An antibody Fv modelled against a Lentisphaera RelE family toxin

The starting design is an antibody Fv set against helices and strands of a type II toxin-antitoxin system RelE family toxin from Lentisphaera, whose sequence here may be a single domain. All structures and outcomes are computational predictions, not measurements.

Target: MSNYKIEFKKSALKEIEKINKTDAKKIMIRIGELASEPRPFNCIKLTNDDKYRVRVGDYRVLYEIIDELLVINVVKIKHRKEVYKQN

Starting design: VH: EVQLVESGGGVVQPGGSLRLSCVASGFSILLAIINWVRQAPGKGLEWVAFVANLFDRKYYAESVRGRFTISRDDSKNTVFLQMDSLRPEDTAIYYCAKDLQLAVPVGVRSALDHWGQGTLVTVSS VL: QSALTQPASVSGSPGQSITISCTGTTSNIGGYDYVSWYQQHPGKAPKAIIFDVSRRPSGISNRFSGSKFGNTASLTISGLQAEDEADYYCAAPENKNTILFGGGTKVTVL

Structure prediction before any mutation:
């Protein structure tokens, strides 16, 4: 169908560079699938934002969809446990 | 800042071998697509090969398939081009270049946004 | 392996606009919006000046513009300056795995 272009915010690039190779592969495979299906069944649209979130193992990927340009912009990639490690 | 530096060029006889290096800085080659592009003296640009490092996905132009092999050393942030069975027509400046698009399993190629300075390979008697 | 077709040379006077054509097929230029253009001064590496048909990388003058119609892409240099004298190459994907370059166009500033 449509083939969206995948772009990364600079900070998201730095986040994924710190992730181990095995998990980085899983994350990048999932992100690549957004190119053909930007709104997969398991994505969550965040309230009052044009932002979306998908899970990849223990990670969450936050992204934007720019339909007019056929662009997916990956904004943030974070480990689920990082929220619980604040203390 | 993004930088790419090629090395390993030189003069060899036909049938010889050379190994080119492309050292990257300012980004991790693991997430990148790295290309080799060559330019024969007085001629235009010819795409040679790429590697999408995260997936070890490689592809070669028909003119070099079976003779050239891409490898990498992640600890040195370096991609290599092993060139075997060299022919006079392989004489060129070899550039490494970073694709604008990051390494995903499937995707159409876009543009080469960063280029190294090139390294000269001469294949002659 | 086929090449994209560019004129061998184009010339213009300072201040004028020139256009370089790049013609392919439906399997490359016609099939994708991923045309890119590279400028190469003598003895230097190529530099990307246009990507995705019409977008400019940061630091590239807005005197450079790109467009596409059917199987033909175009690079326009407005307000021609002496430093624009260089070789220019177009590129497009041929398929998922390969990049096809044009033969190159030498721009001469008269």
């Amino acid at each position: 169908m449509s083939n969206y272009k995948i772009e990364f915010k600079k900070s998201a690039l730095k986040e994924i560079e710190k992730i181990n190779k095995t998990d980085a592969k899983k994350i990048m495979i999932r992100i690549g699938e957004l190119a053909s299906e930007p709104r997969p069944f398991n994505c969550i649209k965040l309230t009052n934002d044009d932002k979306y979130r998908v899970r990849v193992g223990d990670y969450r990927v936050l992204y934007e969809i720019i339909d007019e340009l056929l662009v997916i912009n990956v904004v943030k990639i974070k480990h689920r446990k990082e929220v619980y490690k604040q203390n | 800042e993004v930088q790419l530096v090629e090395s390993g060029g030189g003069v060899v006889q036909p049938g010889g071998s050379l190994r080119l290096s492309c050292v990257a800085s300012g980004f991790s080659i693991l997430l990148a697509i790295i290309n080799w592009v060559r330019q024969a003296p007085g001629k235009g640009l010819e795409w040679v090969a790429f590697v999408a490092n995260l997936f070890d996905r490689k592809y070669y132009a028909e003119s070099v398939r079976g003779r050239f092999t891409i490898s990498r050393d992640d600890s040195k942030n370096t991609v290599f081009l092993q060139m075997d069975s060299l022919r006079p027509e392989d004489t060129a400046i070899y550039y490494c270049a970073k694709d604008l698009q990051l390494a995903v399993p499937v995707g159409v190629r876009s543009a080469l946004d960063h280029w190294g300075q090139g390294t000269l390979v001469t294949v002659s008697s | 392996q086929s090449a994209l077709t560019q004129p061998a040379s184009v010339s213009g006077s300072p201040g004028q606009s020139i256009t370089i054509s790049c013609t392919g097929t439906t399997s490359n230029i016609g099939g994708y919006d991923y045309v890119s253009w590279y400028q190469q001064h003598p003895g230097k590496a190529p530099k990307a000046i246009i990507f995705d048909v019409s977008r400019r990388p940061s630091g590239i003058s807005n005197r450079f513009s790109g467009s596409k119609f059917g199987n033909t892409a175009s690079l326009t240099i407005s307000g021609l300056q002496a430093e624009d004298e260089a070789d220019y190459y177009c590129a497009a994907p041929e398929n998922k795995n390969t990049i096809l370059f044009g033969g190159g166009t030498k721009v001469t500033v008269l």

Numbering is sequential along each chain; H: and L: mark heavy and light residues, and target residues have no prefix. H:Ser28, H:Leu30 and H:Leu31 in CDR-H1 rest on the helical residues Ile16, Glu17 and Lys21. H:Leu54 and H:Phe55 in CDR-H2 cover Ala24, Lys25, Met28 and Ile29, while CDR-H3 reaches Phe8, Leu13, Ile29 and Gly32. The light chain meets a strand, where L:Tyr34 lies against Lys5, L:Asp52 pairs with that lysine, and L:Arg55 pairs with Glu7. Each mutant is made from, and compared with, the best so far, called the working design.

1. Asparagine in place of H:Ala52 appears, in the model, to improve binding. Neither side chain holds a steady target contact, so the effect may be indirect; H:Val106 newly settles against Gly32. The substitution is carried forward.

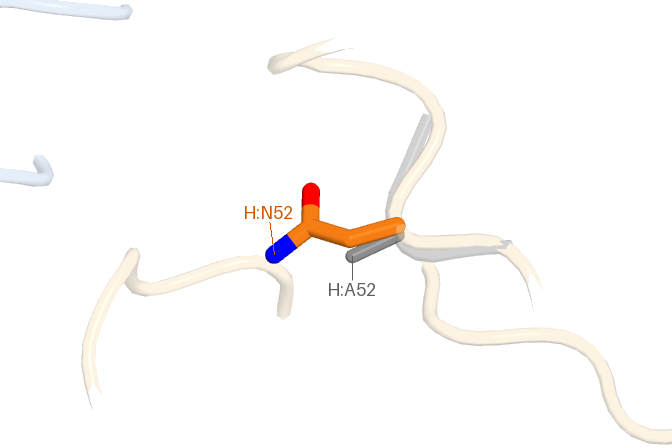
Asparagine (orange) in place of H:Ala52 (gray), with no target residue (blue in close-ups) near enough to draw. Only one of the repeated predictions is pictured each time, with dashes for its possible hydrogen bonds; the text counts only contacts that most of the models share.

2. Applied to this binder, arginine in place of H:Leu31, aspartate in place of H:Val106 and lysine in place of L:Tyr34 are predicted to be highly detrimental. No reliable complex emerges. Plausibly, charges suit the nonpolar contacts with Ile16 and Gly32 poorly, and the new lysine repels Lys5.

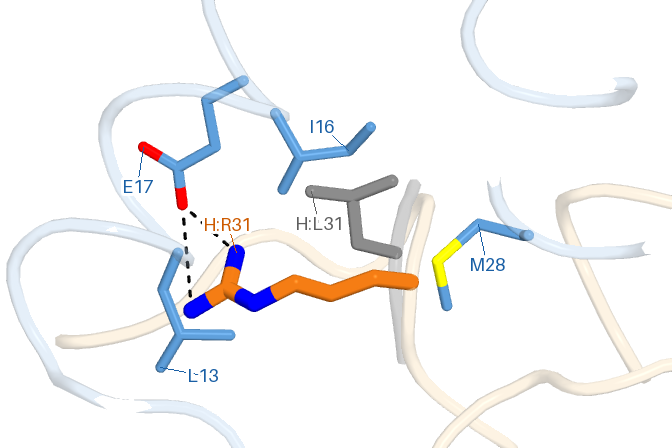
Arginine in place of H:Leu31, with Leu13, Ile16, Glu17 and Met28.

3. Given threonine in place of L:Asp33, the model expects essentially unaltered binding. The aspartate only grazes Lys5, and threonine makes no lasting contact. H:Val106 leaves Gly32, and H:Arg109 leaves Lys5 and the Ile6 backbone, at no evident cost. The substitution is not kept.

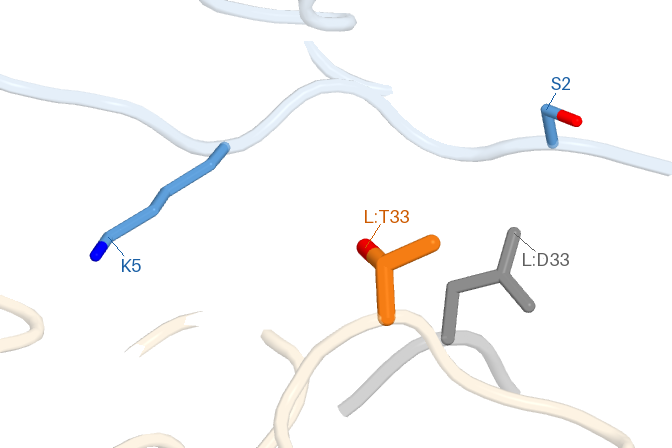
Threonine in place of L:Asp33, with Ser2 and Lys5.

4. Glutamine in place of H:Leu54, leucine in place of H:Phe55 and serine in place of L:Arg55 appear to impair predicted binding severely. The Fv cannot be placed with confidence. Likely causes are a weaker hydrophobic cover over Lys25, Met28 and Ile29 and removal of the salt bridge to Glu7.

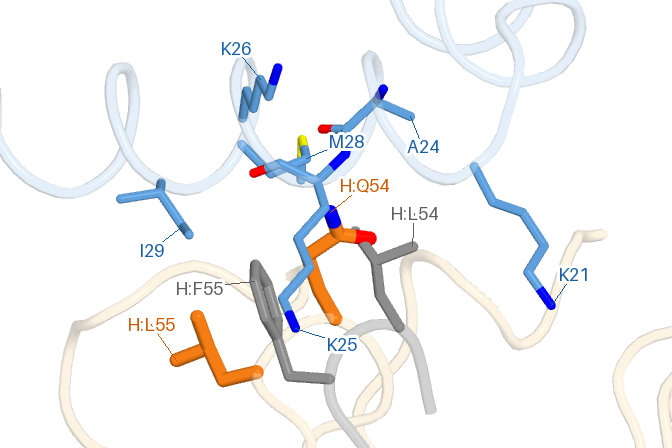
Glutamine and leucine in place of H:Leu54 and H:Phe55, with Lys21, Ala24, Lys25, Lys26, Met28 and Ile29.

5. Phenylalanine in place of both H:Leu54 and L:Tyr34, with asparagine in place of L:Asp33, is predicted to be detrimental. H:Phe54 adds Ala24 to the leucine's contacts, L:Phe34 stays on Lys5, and L:Asn33 holds no contact. Despite polar gains at Ile6 and Lys5, packing is lost from H:Ser28 to Glu17, H:Leu102 to Met28 and H:Arg109 to Lys5, perhaps because the larger ring shifts the fit.

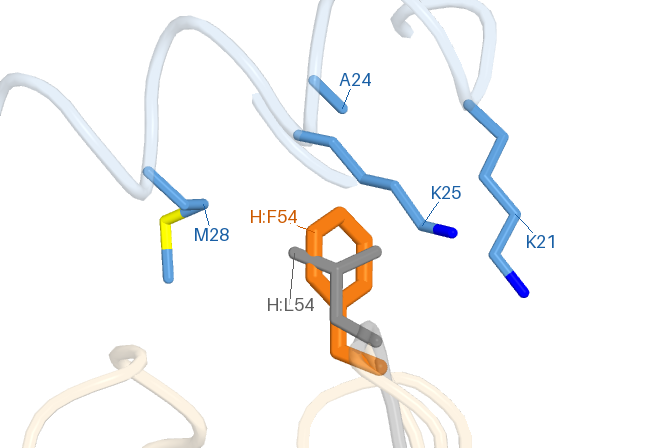
Phenylalanine in place of H:Leu54, with Lys21, Ala24, Lys25 and Met28.

6. Given methionine in place of H:Asp56, arginine in place of H:Pro105 and tryptophan in place of L:Gly31, the model expects greatly diminished binding. No dependable pose results. Of the original residues only the proline steadily touches the target, at Ile29, a nonpolar partner that may suit arginine poorly.

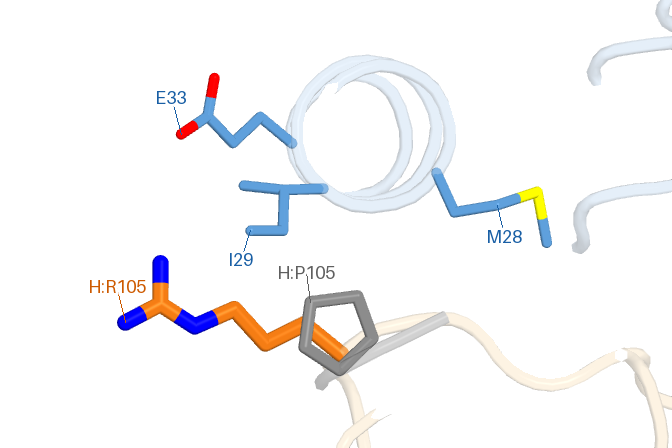
Arginine in place of H:Pro105, with Met28, Ile29 and Glu33.

7. Threonine in place of H:Asp56, glutamine in place of H:Arg109 and phenylalanine in place of L:Tyr34 appear to impair modelled binding sharply. The binding mode becomes uncertain. In the working design, H:Arg109 lies along Lys5, hydrogen-bonds to the Ile6 backbone and pairs with Glu7. Neutral glutamine cannot supply that salt bridge, which may contribute.

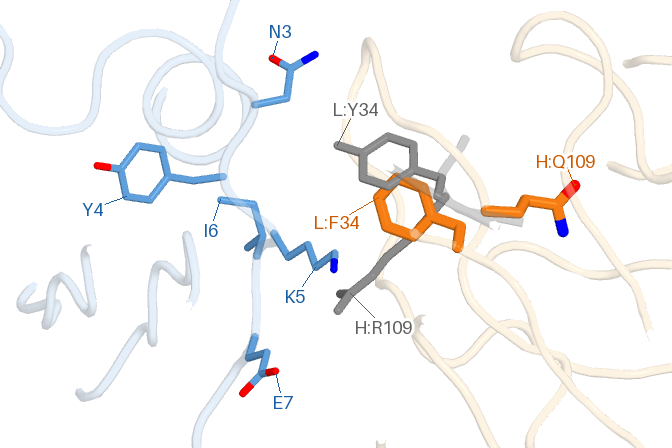
Glutamine and phenylalanine in place of H:Arg109 and L:Tyr34, with Asn3 through Glu7.

8. Applied together, glycine in place of H:Ala103, threonine in place of L:Asp33 and aspartate in place of L:Tyr34 are predicted to be beneficial. L:Asp34 adds a salt bridge to the packing that tyrosine made with Lys5, and L:Thr33 now hydrogen-bonds to the same lysine. H:Gly103, like alanine, merely brushes Met28, and H:Leu102 loses that residue. Better pairing of the Lys5 charge is a plausible explanation, though threonine alone was neutral in mutant 3. All three substitutions are carried forward.

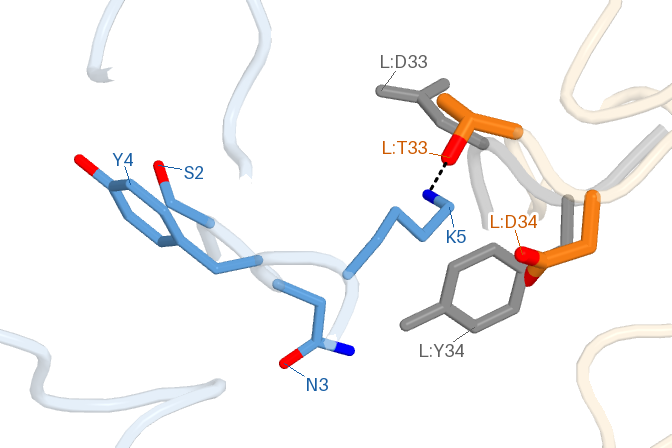
Aspartate and threonine in place of L:Tyr34 and L:Asp33, with Ser2 through Lys5.

9. Given proline in place of H:Leu30, isoleucine in place of L:Thr33 and valine in place of L:Asp52, the model expects much diminished binding. Proline gives up Lys21, and L:Ile33 trades the Lys5 hydrogen bond for contact with Leu70. L:Val52 still touches Lys5 and removes a negative charge near Glu7. Lost polar bonds may account for the result, including those from the H:Ser28 backbone to Glu17 and from H:Arg109 to Glu7.

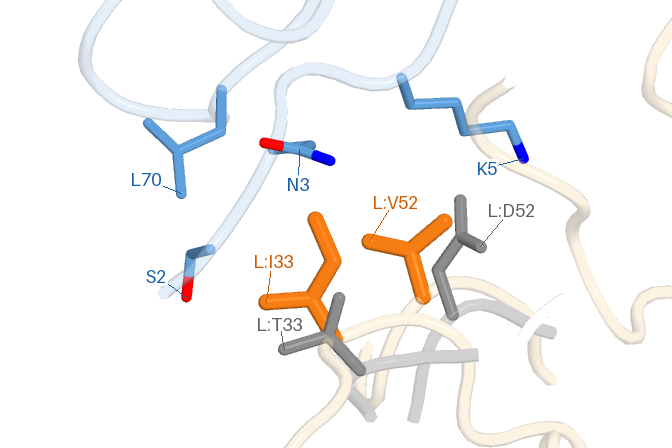
Valine and isoleucine in place of L:Asp52 and L:Thr33, with Ser2, Asn3, Lys5 and Leu70.

10. Lysine in place of H:Arg109 appears to impair computed binding. It stays against Lys5, bringing like charges together, but loses the Ile6 backbone hydrogen bond and the Glu7 salt bridge. Positive charge alone seems insufficient; arginine's longer reach and broad guanidinium group probably fit this strand better.

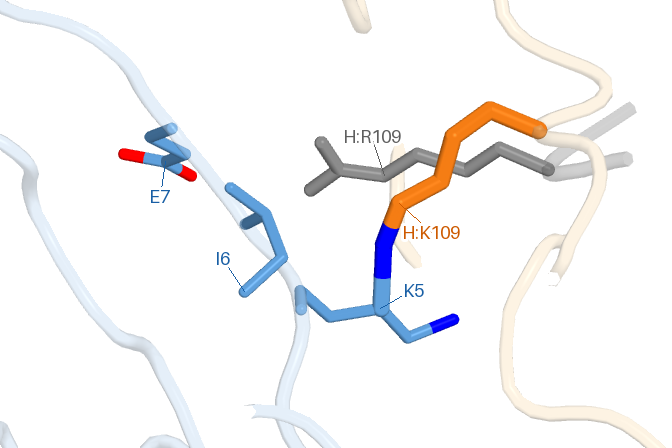
Lysine in place of H:Arg109, with Lys5, Ile6 and Glu7.

11. Tryptophan in place of H:Leu30, with proline in place of both H:Leu102 and H:Ala111, is predicted to be beneficial. The indole spans Glu17, Lys21 and Ala24, where leucine met only Lys21. H:Pro102 keeps Phe8 and Leu13 and adds Met28; H:Pro111, like alanine, has no steady contact, though both prolines may stiffen CDR-H3. Framework H:Asp74 now pairs with Lys21, and H:Gln101 lies against Glu7 and hydrogen-bonds to the Phe8 backbone. These gains seem to outweigh packing lost elsewhere at Glu17, Ile31 and Gly32. This mutant becomes the working design.

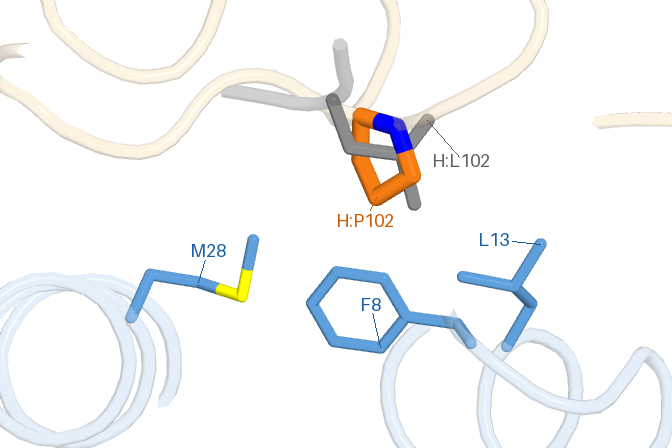
Proline in place of H:Leu102, with Phe8, Leu13 and Met28.

12. Given isoleucine in place of H:Val104, aspartate in place of L:Thr33 and leucine in place of L:Arg55, the model expects diminished binding. Isoleucine reaches Ile6 as well as Gly32, but the Lys5 hydrogen bond and the Glu7 salt bridge disappear. The added packing apparently does not compensate.

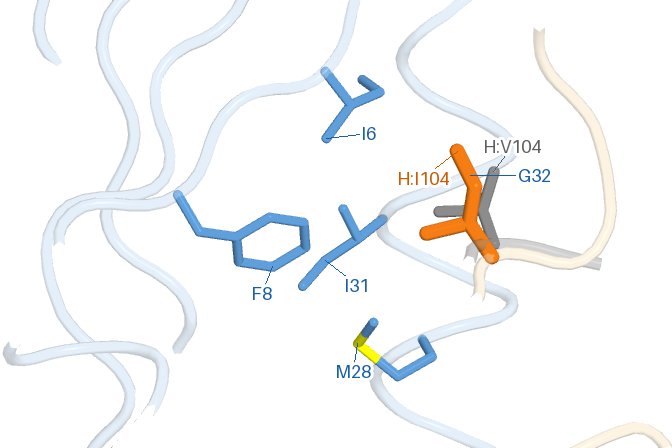
Isoleucine in place of H:Val104, with Ile6, Phe8, Met28, Ile31 and Gly32.

13. Valine in place of H:Phe27, isoleucine in place of H:Leu31 and aspartate in place of L:Arg55 appear to impair predicted binding. The heavy-chain positions keep their contacts, glancing with Glu17 and closer with Ile16, although H:Leu54 leaves Ala24. The charge reversal, which removes a partner of Glu7, is the likeliest cause.

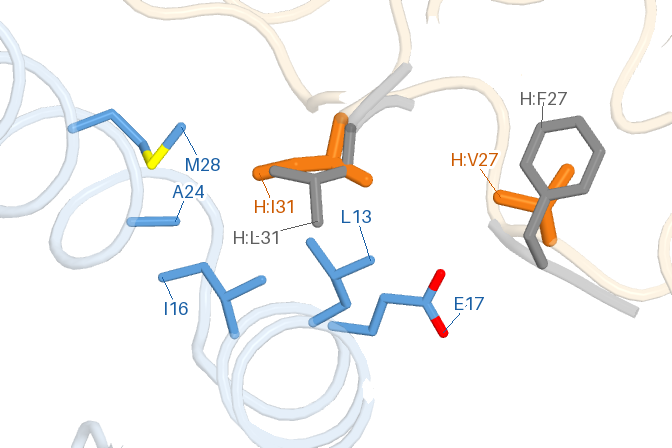
Isoleucine and valine in place of H:Leu31 and H:Phe27, with Leu13, Ile16, Glu17, Ala24 and Met28.

14. Applied to this binder, lysine in place of H:Trp30 is predicted to be detrimental. Lysine touches Glu17 and hydrogen-bonds to the backbones of Glu17 and Ile19, but abandons Lys21 and Ala24. This isolated substitution suggests that broad packing matters more here than added hydrogen bonds.

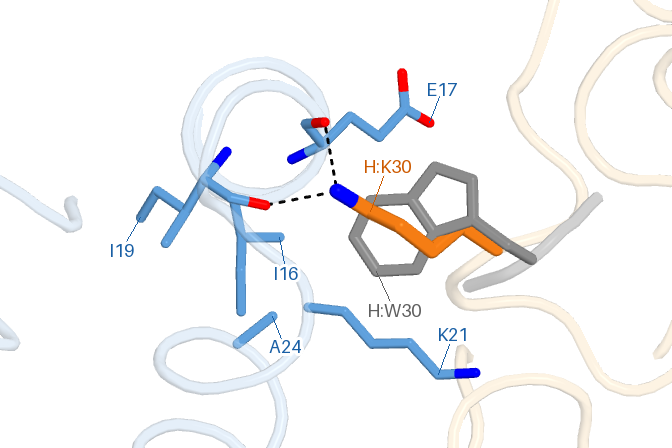
Lysine in place of H:Trp30, with Ile16, Glu17, Ile19, Lys21 and Ala24.

15. Given glycine in place of H:Val108, the model expects binding to be about the same. Neither residue steadily engages the target, consistent with a dispensable side chain. The working design retains valine.

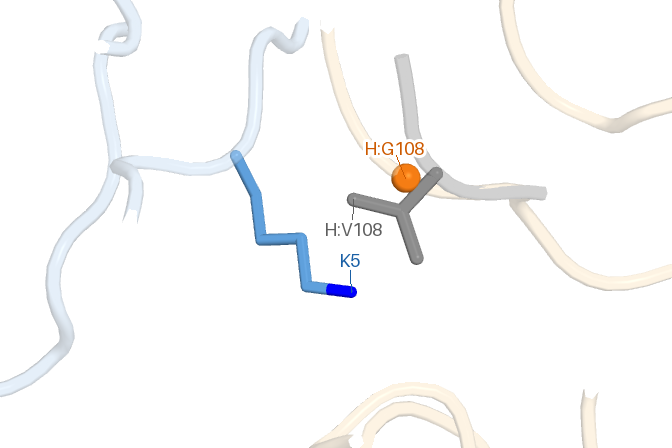
Glycine in place of H:Val108, with Lys5.

16. Glycine in place of H:Gln101, valine in place of H:Pro102 and tyrosine in place of L:Asp34 appear to impair modelled binding greatly. Valine preserves the proline's contacts, but glycine loses Glu7 and the Phe8 backbone. Tyrosine packs against Lys5 and hydrogen-bonds to the Leu70 backbone, forfeiting the salt bridge. Weaker polar anchoring and a looser CDR-H3 may both contribute.

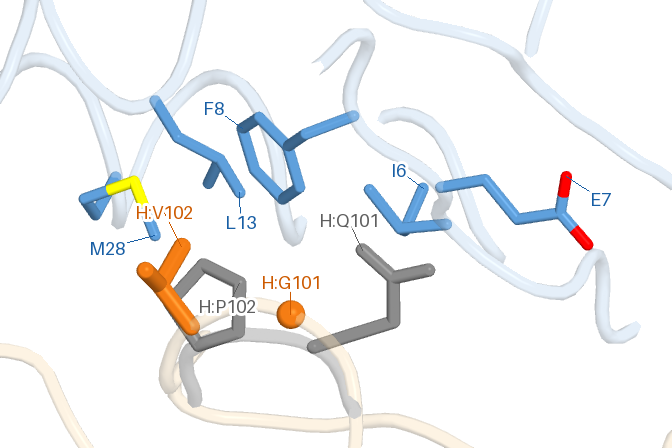
Valine and glycine in place of H:Pro102 and H:Gln101, with Ile6, Glu7, Phe8, Leu13 and Met28.

17. Tyrosine in place of H:Leu54, isoleucine in place of H:Pro102 and glutamine in place of L:Thr33 are predicted to be strongly detrimental. No trustworthy arrangement is found, so contacts cannot identify the cause. Both heavy-chain positions previously met Met28, where larger side chains could crowd the helix.

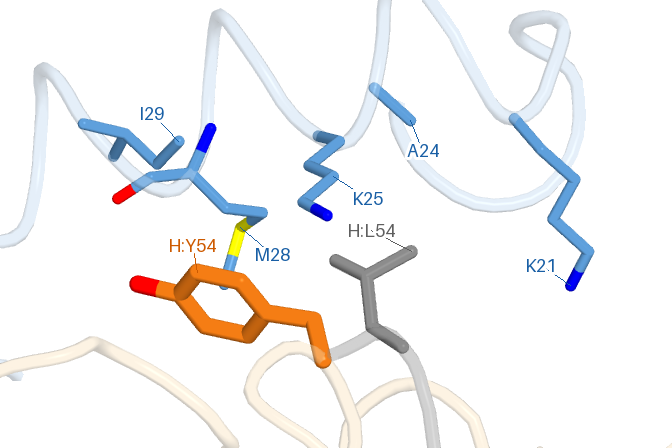
Tyrosine in place of H:Leu54, with Lys21, Ala24, Lys25, Met28 and Ile29.

The best design overall is mutant 11, which carries H:Trp30, H:Asn52, H:Pro102, H:Gly103, H:Pro111, L:Thr33 and L:Asp34. It is predicted to bind far better than the starting design, with moderate confidence in its interface.

Final design: VH: EVQLVESGGGVVQPGGSLRLSCVASGFSIWLAIINWVRQAPGKGLEWVAFVNNLFDRKYYAESVRGRFTISRDDSKNTVFLQMDSLRPEDTAIYYCAKDLQPGVPVGVRSPLDHWGQGTLVTVSS VL: QSALTQPASVSGSPGQSITISCTGTTSNIGGYTDVSWYQQHPGKAPKAIIFDVSRRPSGISNRFSGSKFGNTASLTISGLQAEDEADYYCAAPENKNTILFGGGTKVTVL

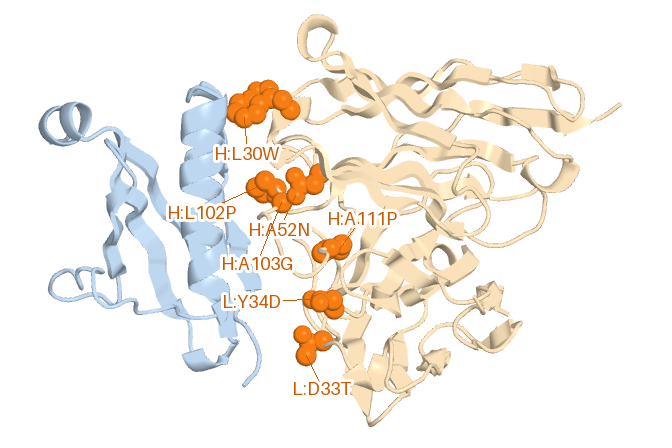
The final complex, with the target pale blue, the binder pale orange and side chains differing from the start as orange spheres.

Against this target, the predictions favor nonpolar cover on the helices and complementary polar groups along the strand. On the helices, they favor a broad aromatic at H:30 across Glu17, Lys21 and Ala24, and hydrophobic residues at H:31, H:54 and H:55 over Ile16 and the stretch from Ala24 to Ile29. Compact nonpolar residues at H:102, H:104 and H:105 suit Phe8, Leu13, Met28, Ile29 and Gly32.

On the strand, Lys5 is best met by aspartates at L:34 and L:52 and threonine at L:33, Glu7 by arginine at L:55, and the Phe8 backbone by glutamine at H:101. Arginine is preferred to lysine at H:109, although its contacts are not steady in the final model. The predictions disfavor lysine at H:30 and, on evidence from combined substitutions only, charges at nonpolar contacts, aromatics at H:54 and removal of the partners of Lys5 and Glu7.